The target is the Acinetobacter lysozyme inhibitor LprI N-terminal domain-containing protein, possibly a single domain of it, with the sequence: MKKAFVLIGLFISSHCFATYNQDFEKEYLRILDGSTEKLLKEHEFNESYKGQELSEAEWKEAKKIQCDGMKAEFAFYQLVTSRFDEFVAYQKQNNLEMVYDESRYIQEFTNLKKMMSDPENECN

The starting design is a 64-residue minibinder: GLEEFYKKAETIEDPEDKKIYLKLIEVLGILLDAYEKGEIPDEPMQRVKFAMEHVELRAAKKQQ

Backbone model:
């Protein structure tokens, strides 16, 4: 009678807690830096034109700024949905709360893709 | 609701990180007002909070 369970036991023990590698952290932080930049640019534009009607040229600039912001969000959702276990491990290791479950991040990514594909948003 | 974030901003020593964090609080305040009026869902605020968490962690590492 042969003992095959030794090999199975070794594979089962490799199911330790998911971790993130340094590649994930570097990419995540780079994406958050980009998102912060676009978020603040949009905020500054909105403050500069608060209460004003926009010219056609200013409206085109507003749409570009909004689209750049959506592209930064796309990079974020693409990373966290494609590498979700590493995102969870990163949050846990840094004592950060997980506000949404995986299905909610996937839904928000789907919502963003739909918004970006709408011709009115001019974000092709 | 924003008092806790302004208190956190006081602990940030790096002047550029502090400036960015304070601006993000301004954005969060605008989004919070819109959310409370039922004009937006909660996700935009969560996005700003991710950026704020990043600045907090970055600033804390510089201060070790």
């Amino acid at each position: 009678m042969k003992k095959a369970f030794v090999l199975i036991g070794l594979f089962i023990s490799s199911h330790c807690f998911a971790t993130y590698n340094q590649d994930f952290e570097k990419e995540y932080l780079r994406i958050l830096d980009g998102s912060t930049e676009k978020l603040l640019k949009e905020h500054e534009f909105n403050e500069s034109y608060k209460g004003q009607e926009l010219s056609e040229a200013e409206w085109k600039e507003a749409k570009k700024i909004q689209c750049d912001g959506m592209k930064a969000e796309f990079a974020f959702y693409q990373l966290v949905t494609s590498r979700f276990d590493e995102f969870v491990a990163y949050q846990k290791q840094n004592n950060l709360e997980m506000v949404y479950d995986e299905s909610r991040y996937i839904q928000e990514f789907t919502n963003l893709k739909k918004m970006m594909s709408d011709p009115e948003n001019e974000c092709n | 609701g924003l008092e806790e974030f302004y208190k956190k901003a006081e602990t940030i020593e790096d002047p550029e990180d502090k400036k960015i964090y304070l601006k993000l609080i301004e954005v969060l305040g605008i989004l919070l007002d819109a959310y409370e009026k039922g004009e937006i869902p909660d996700e935009p605020m969560q996005r700003v909070k991710f950026a704020m968490e990043h600045v907090e962690l970055r600033a804390a590492k510089k201060q070790q």

The site is largely helical. One stretch of the target presents nonpolar side chains (L29, L32, L39, L40) among polar ones (E25, D33, T36, H43). Another includes E73, F76 and Y77, while loop residues L96, V99 and Y100 lead toward R104 and E108. The binder meets this surface with its second and third helices.

All structures here are computed, and every statement about binding is a prediction drawn from a modeled interface rather than a measurement. Each variant is compared with the baseline, the best design up to that point.

## Variant 1: D42Y

Binder D42, in helix 3, forms a salt bridge with target R104 and a hydrogen bond with target Y100. Upon the D42Y edit, the complex is predicted to form far less readily. No reliable bound arrangement emerges, so new contacts cannot be assigned. The large aromatic ring may be hard to accommodate here, although this edit alone cannot separate added bulk from lost charge. The starting design remains the baseline.

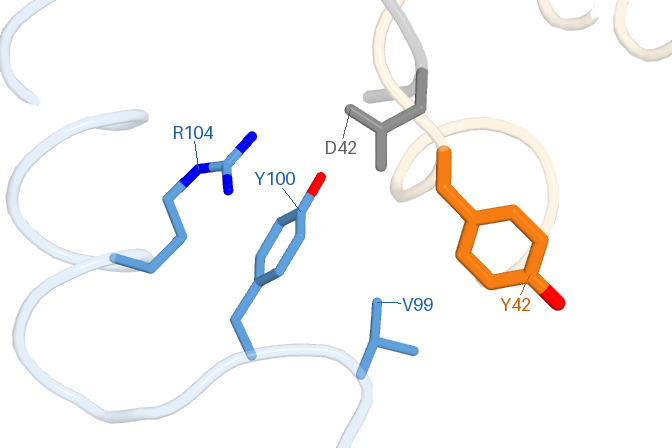
D42Y with target V99, Y100 and R104, showing the old side chain in gray, the new one in orange and target residues in blue. Dashes in these pictures mark polar contacts in a single prediction; only those that persist from model to model count as bonds in the text.

## Variant 2: Q46I

Binder Q46, in helix 3, rests against target loop residues V99 and Y100. Checked in silico, Q46I looks like an upgrade. Isoleucine touches the same partners, and its hydrocarbon side chain plausibly suits a valine and an aromatic ring better than a polar amide does, at least in this version of the binder. Q46I enters the baseline.

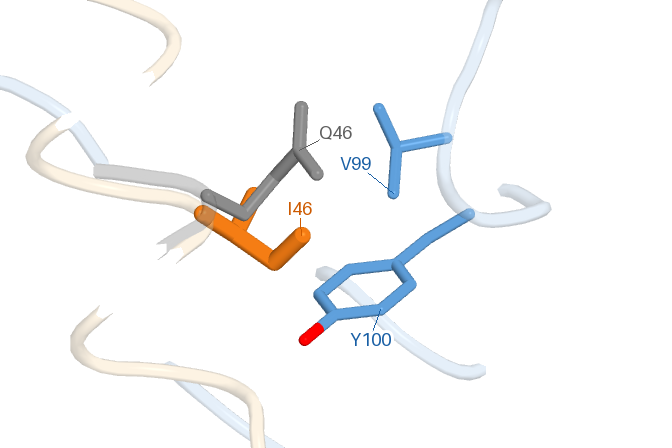
Q46I beside target V99 and Y100.

## Variant 3: I20Y

Binder I20, in helix 2, lies against target L40. Compared with the baseline, the binder carrying I20Y shows a large loss of predicted affinity. The tyrosine only grazes target T36 and E37. Binder E26 loses its hydrogen bond to target H43, binder E43 loses its packing against target Y77 and E108, and binder F50 picks up target V99. Such scattered changes suggest that the larger ring shifts the whole binder. I20 is kept.

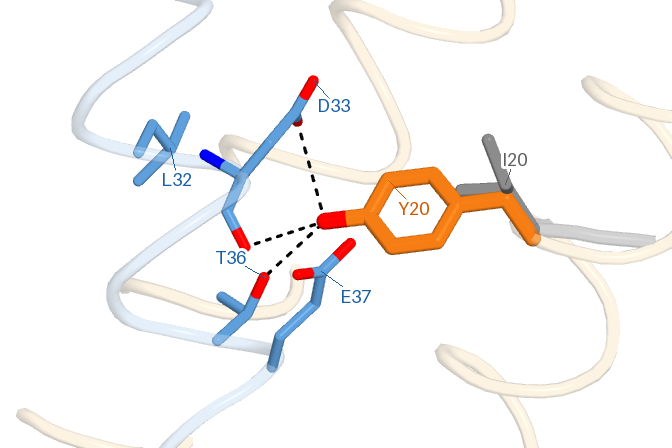
I20Y with target L32, D33, T36 and E37, the old binder superimposed on the new pose.

## Variant 4: H54Q

Binder H54, in helix 3, contacts target L29, L32 and D33, and forms a hydrogen bond with D33. In essence, H54Q pushes predicted binding sharply downward. The model finds no dependable placement for the binder. Glutamine can still make hydrogen bonds, so the missing feature may be the flat, rigid ring that lies against the target leucines. H54 stays.

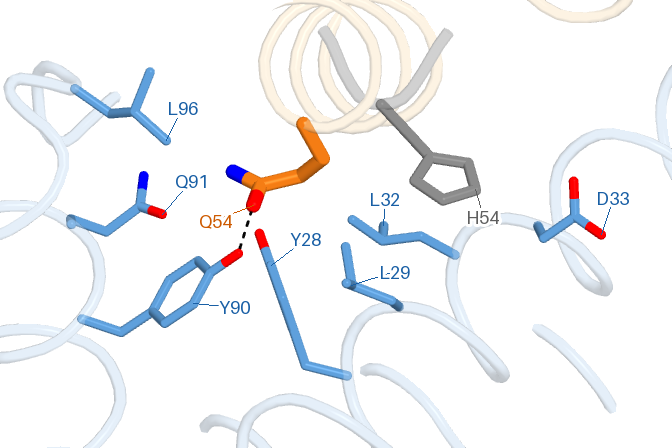
H54Q among target Y28, L29, L32, D33, Y90, Q91 and L96.

## Variant 5: A51L

Binder A51, in helix 3, touches target T36 with its methyl group. For the A51L variant, binding is expected to improve. Leucine reaches target L32, S35 and L39. Nearby, binder V27 replaces V48 as a partner of target L39, and binder H54 stops packing against target D33 but keeps the hydrogen bond. The longer side chain probably helps by engaging surface that alanine cannot reach. A51L joins Q46I in the baseline.

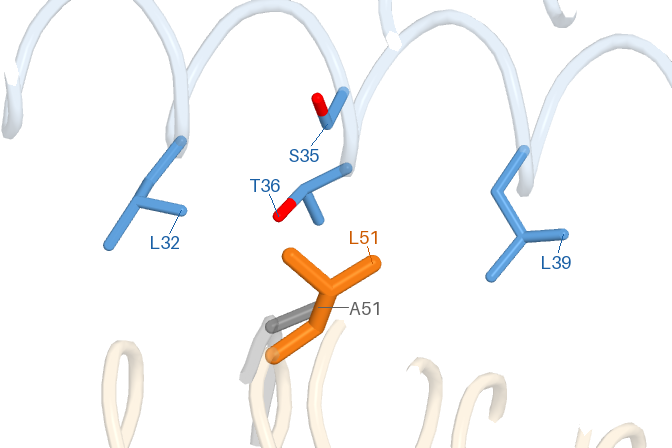
A51L with target L32, S35, T36 and L39.

## Variant 6: L51S

L51S puts a small polar residue where the binder's leucine meets target L32, S35 and L39. It is best regarded as neutral for predicted binding. Serine contacts target T36 and forms a hydrogen bond with it. Binder L24 also gains target T36, and target L39 switches back from binder V27 to V48. The hydrogen bond may offset the lost packing, which would give this position two ways to engage the target. L51 remains.

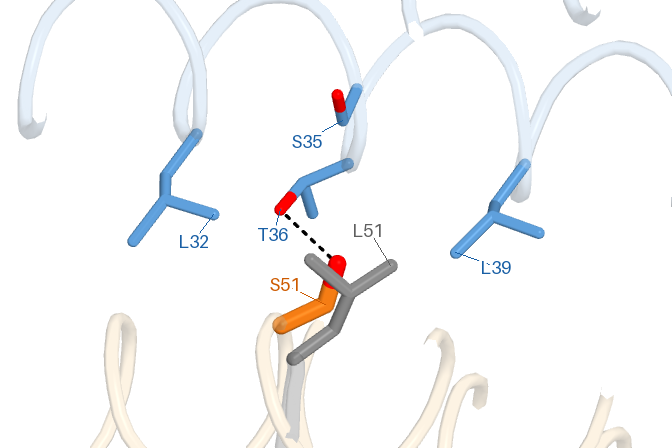
L51S with target L32, S35, T36 and L39.

## Variant 7: V27Q

Binder V27, in helix 2, sits against target L39 and H43. Upon the V27Q edit, the modeled complex forms less readily. Glutamine makes a hydrogen bond to target H43 but gives up the valine's packing. An amide must shed bound water to enter an interface, and the new bond apparently does not repay both that cost and the lost nonpolar contact. V27 is retained.

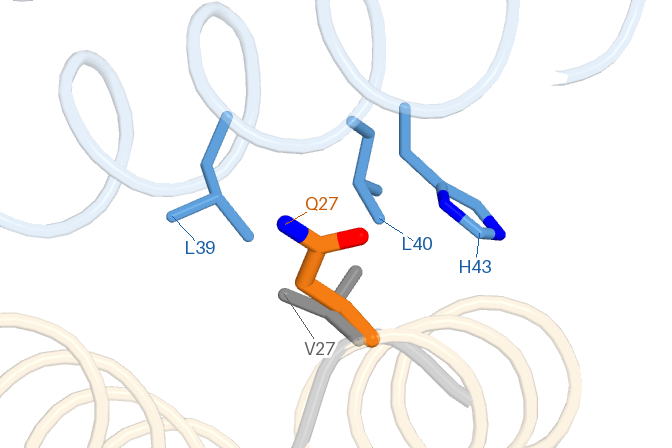
V27Q near target L39, L40 and H43.

## Variant 8: F50V

Binder F50, in helix 3, meets the aromatic target residues F76 and F87. Evaluated computationally, F50V looks like an upgrade. Valine makes only glancing contact with target Y28, L32 and F76, so the contacts do not explain the gain. One possibility is that phenylalanine crowds this spot and a smaller residue lets the helix settle more comfortably. The baseline becomes Q46I+A51L+F50V.

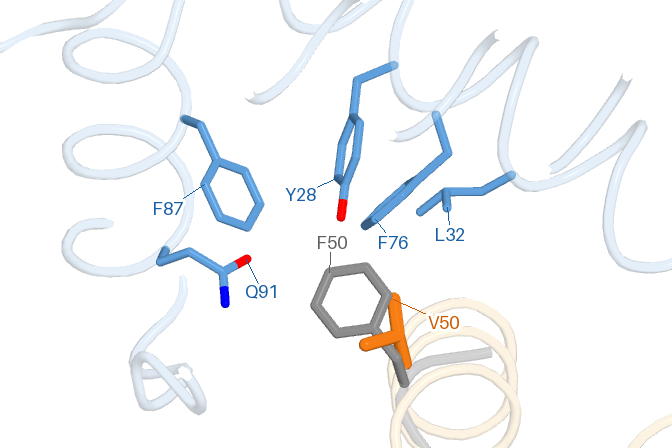
F50V among target Y28, L32, F76, F87 and Q91.

## Variant 9: H54F

Binder H54 now leans on target L29 and L32 and forms a hydrogen bond with target D33. Relative to the baseline, the binder carrying H54F shows essentially no change in predicted affinity. Phenylalanine contacts all of these residues without the hydrogen bond. Taken with H54Q, this suggests that a ring matters more here than hydrogen-bonding ability. The baseline keeps H54.

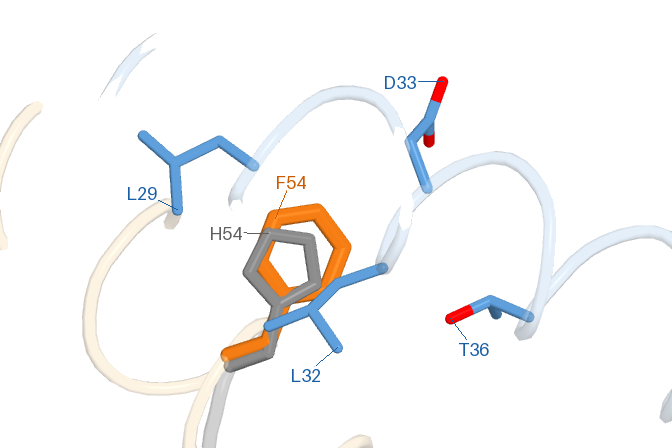
H54F with target L29, L32, D33 and T36.

## Variant 10: R58V

Binder R58, in helix 3, forms a salt bridge with target D33. Put simply, R58V drives predicted binding steeply downward. No trustworthy pose is obtained. Valine has neither the charge nor the reach to pair with the aspartate, and it is also less favorable in a helix. The salt bridge is probably an anchor, although one substitution cannot distinguish these effects. R58 stays.

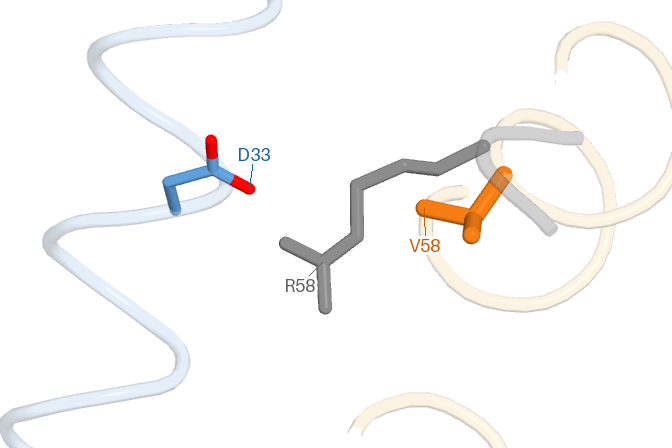
R58V and target D33.

## Variant 11: R47N

Binder R47, in helix 3, lies against target E73 and forms a salt bridge with it. For the R47N variant, binding is expected to persist about unchanged. Asparagine makes hydrogen bonds to target E73 and Y77. Either these replace the ion pair, or the position contributes little in the first place. The edit is not carried forward.

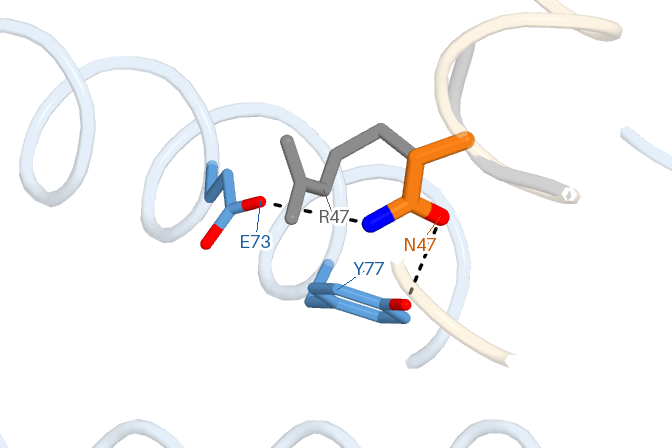
R47N beside target E73 and Y77.

## Variant 12: I46V

Binder I46 contacts target V99 and Y100, and I46V shortens it by one carbon. Think of this as a neutral edit for modeled binding. Valine keeps both partners, although binder L57 loses contact with target L96. The smaller branched side chain seems sufficient for this part of the loop. I46 remains.

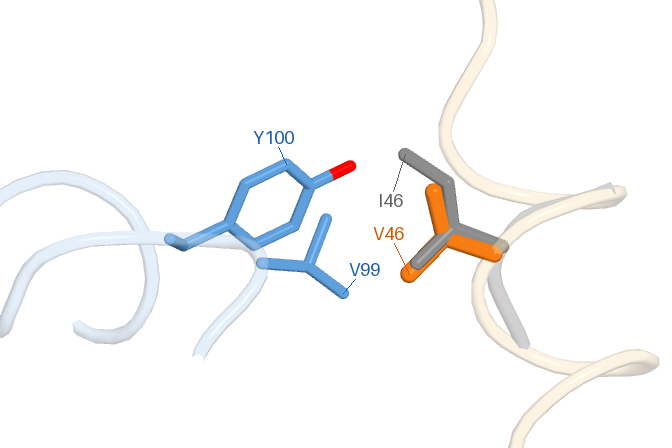
I46V beside target V99 and Y100.

## Variant 13: D42E

In the current baseline, binder D42 pairs with target R104. Upon the D42E edit, the complex is predicted to form about as readily. Glutamate holds no persistent target contact, and binder L51 loses target L39. Since the salt bridge can go without evident cost, the large loss with D42Y more likely reflects the tyrosine's bulk or lack of charge than that particular pairing. D42 is kept.

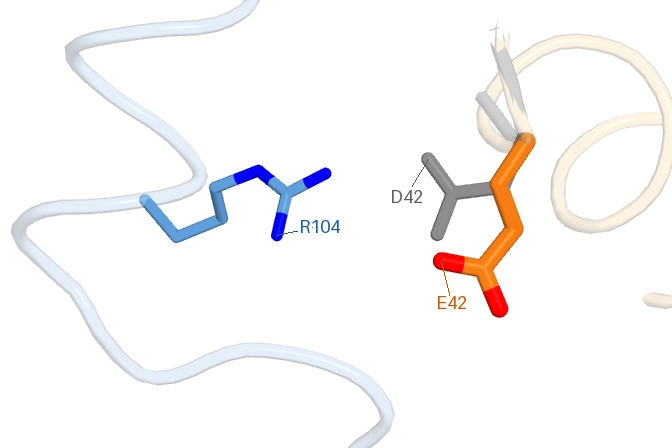
D42E and target R104.

## Variant 14: L57W

Binder L57, in helix 3, rests on target N94 and L96. Checked in silico, L57W looks like an even trade. Tryptophan contacts target L29 instead. Binder K61 loses its salt bridge with target E25, and binder R47 and L51 lose their packing against target E73 and L39, respectively. The new ring contact may just balance these losses. The baseline retains L57.

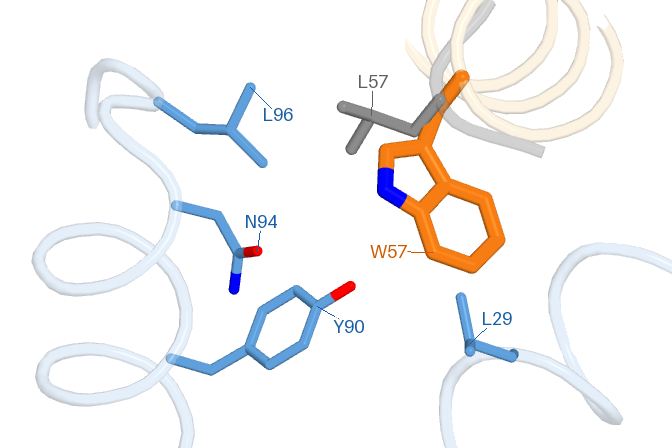
L57W among target L29, Y90, N94 and L96.

## Variant 15: I46Q

I46Q restores the starting glutamine where the binder's isoleucine meets target V99 and Y100. Against the baseline, this binder shows no appreciable change in computed affinity. Glutamine touches only target V99, binder D42 regains its hydrogen bond to target Y100, and binder L51 loses target L39. The earlier advantage of isoleucine thus seems to depend on context, fading once A51L and F50V are present. I46 nevertheless stays, as the reversal brings no gain.

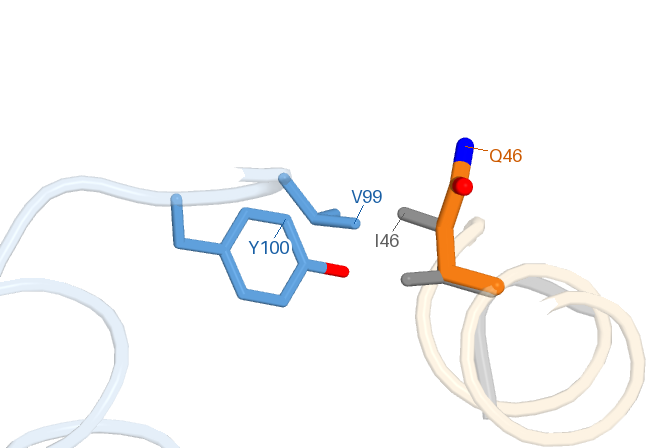
I46Q beside target V99 and Y100.

## Variant 16: R47A

R47A removes most of the binder side chain that contacts and forms a salt bridge with target E73. In effect, it moves predicted binding in neither direction. Alanine has no lasting contact with the target. This favors the second reading of R47N: the position probably contributes little, and the asparagine's hydrogen bonds are not needed as compensation. The baseline is unchanged.

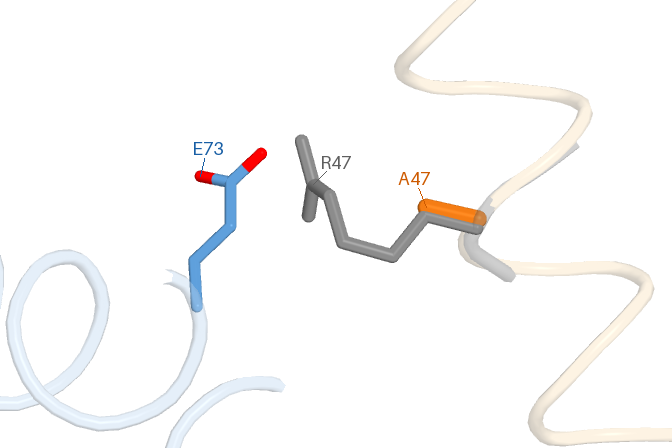
R47A and target E73.

## Variant 17: E43R

Binder E43, in helix 3, forms a hydrogen bond with target Y77 and touches target E108, placing its negative charge near those of target E73 and E108. For the E43R variant, predicted binding stays about the same. Arginine forms salt bridges with both glutamates and lies against target Y77 and E108.

Elsewhere, binder D42 gains a hydrogen bond to target Y100 but approaches the like-charged E108. Binder R47 replaces V27 against target L39, and binder L57 loses target L96. These shifts may cancel the better charge match, or the new ion pairs may be worth little. E43 remains.

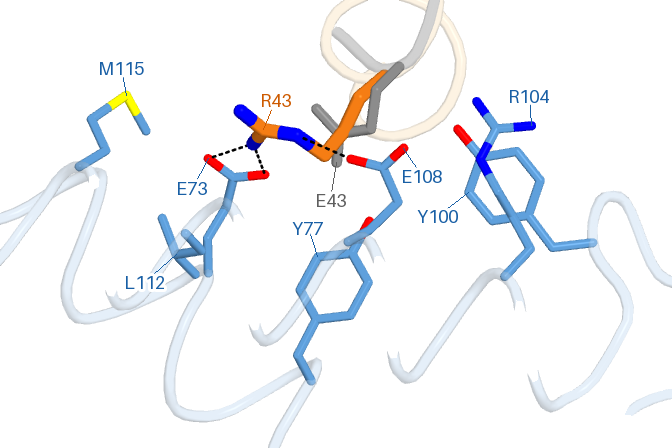
E43R with target E73, Y77, Y100, R104, E108, L112 and M115.

## Variant 18: E43V

E43V removes the binder carboxylate that bonds to target Y77 and sits near target E73 and E108. It can be viewed as neutral for predicted binding. Valine merely brushes target Y77, Y100, R104 and E108. Binder D42 loses its salt bridge with target R104, and binder R47 its packing against target E73. Since acidic, basic and nonpolar residues fare alike, binder position 43 appears permissive. The edit is not adopted.

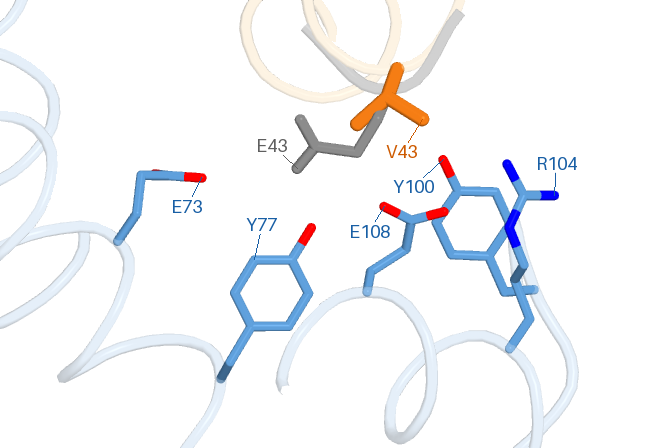
E43V with target E73, Y77, Y100, R104 and E108.

## Variant 19: V27I

Binder V27 contacts target L39 and H43, and V27I adds one carbon to it. Upon this edit, the modeled complex forms about as readily as before. Isoleucine keeps both contacts, while binder L24 loses target L40. Set beside V27Q, the result suggests that nonpolar character matters more here than exact size. V27 stays.

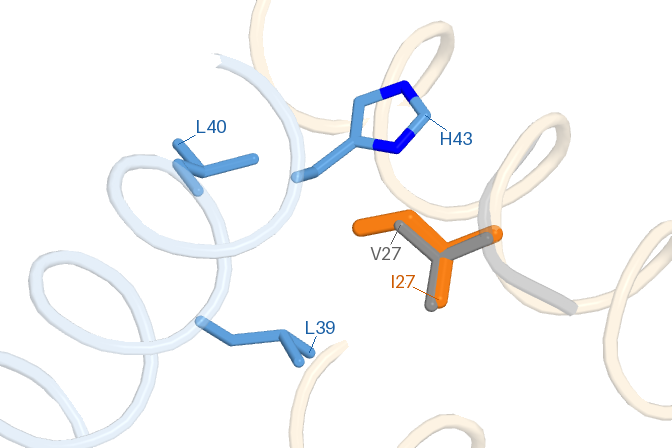
V27I near target L39, L40 and H43.

## What the predictions favor

The best design carries Q46I+A51L+F50V. Its interface is modeled with confidence, and it is predicted to bind far better than the starting design. Its sequence is: GLEEFYKKAETIEDPEDKKIYLKLIEVLGILLDAYEKGEIPDEPMIRVKVLMEHVELRAAKKQQ

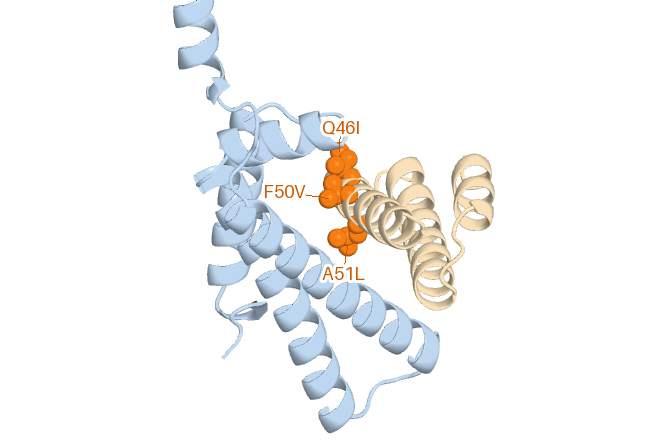
The final complex, with the target in pale blue, the binder in pale orange and the side chains that differ from the start as orange spheres.

The predictions favor a binder that engages the target helix running from L29 to H43. Binder position 54 does well with a ring, histidine or phenylalanine, against target L29 and L32, and position 58 with an arginine that reaches target D33. At binder position 51, leucine improves on alanine, and serine bonded to target T36 does about as well as leucine. On binder helix 2, branched nonpolar residues suit target L39 and L40, with isoleucine at position 20 and valine or isoleucine at 27.

Binder position 50 favors valine over the larger phenylalanine, despite making less contact. Isoleucine at 46 suits target V99 and Y100, though its advantage depends on the rest of the design. Binder positions 43 and 47 tolerate quite different side chains, 57 accepts leucine or tryptophan, and 42 accepts either acidic residue.

The changes that the predictions disfavor in the binder are tyrosine at 20 or 42, glutamine at 27 or 54, and valine in place of R58. Salt bridges to this target are best judged individually: those to E25, E73, R104 and E108 come or go with little net predicted effect, whereas the one to D33 appears worth preserving.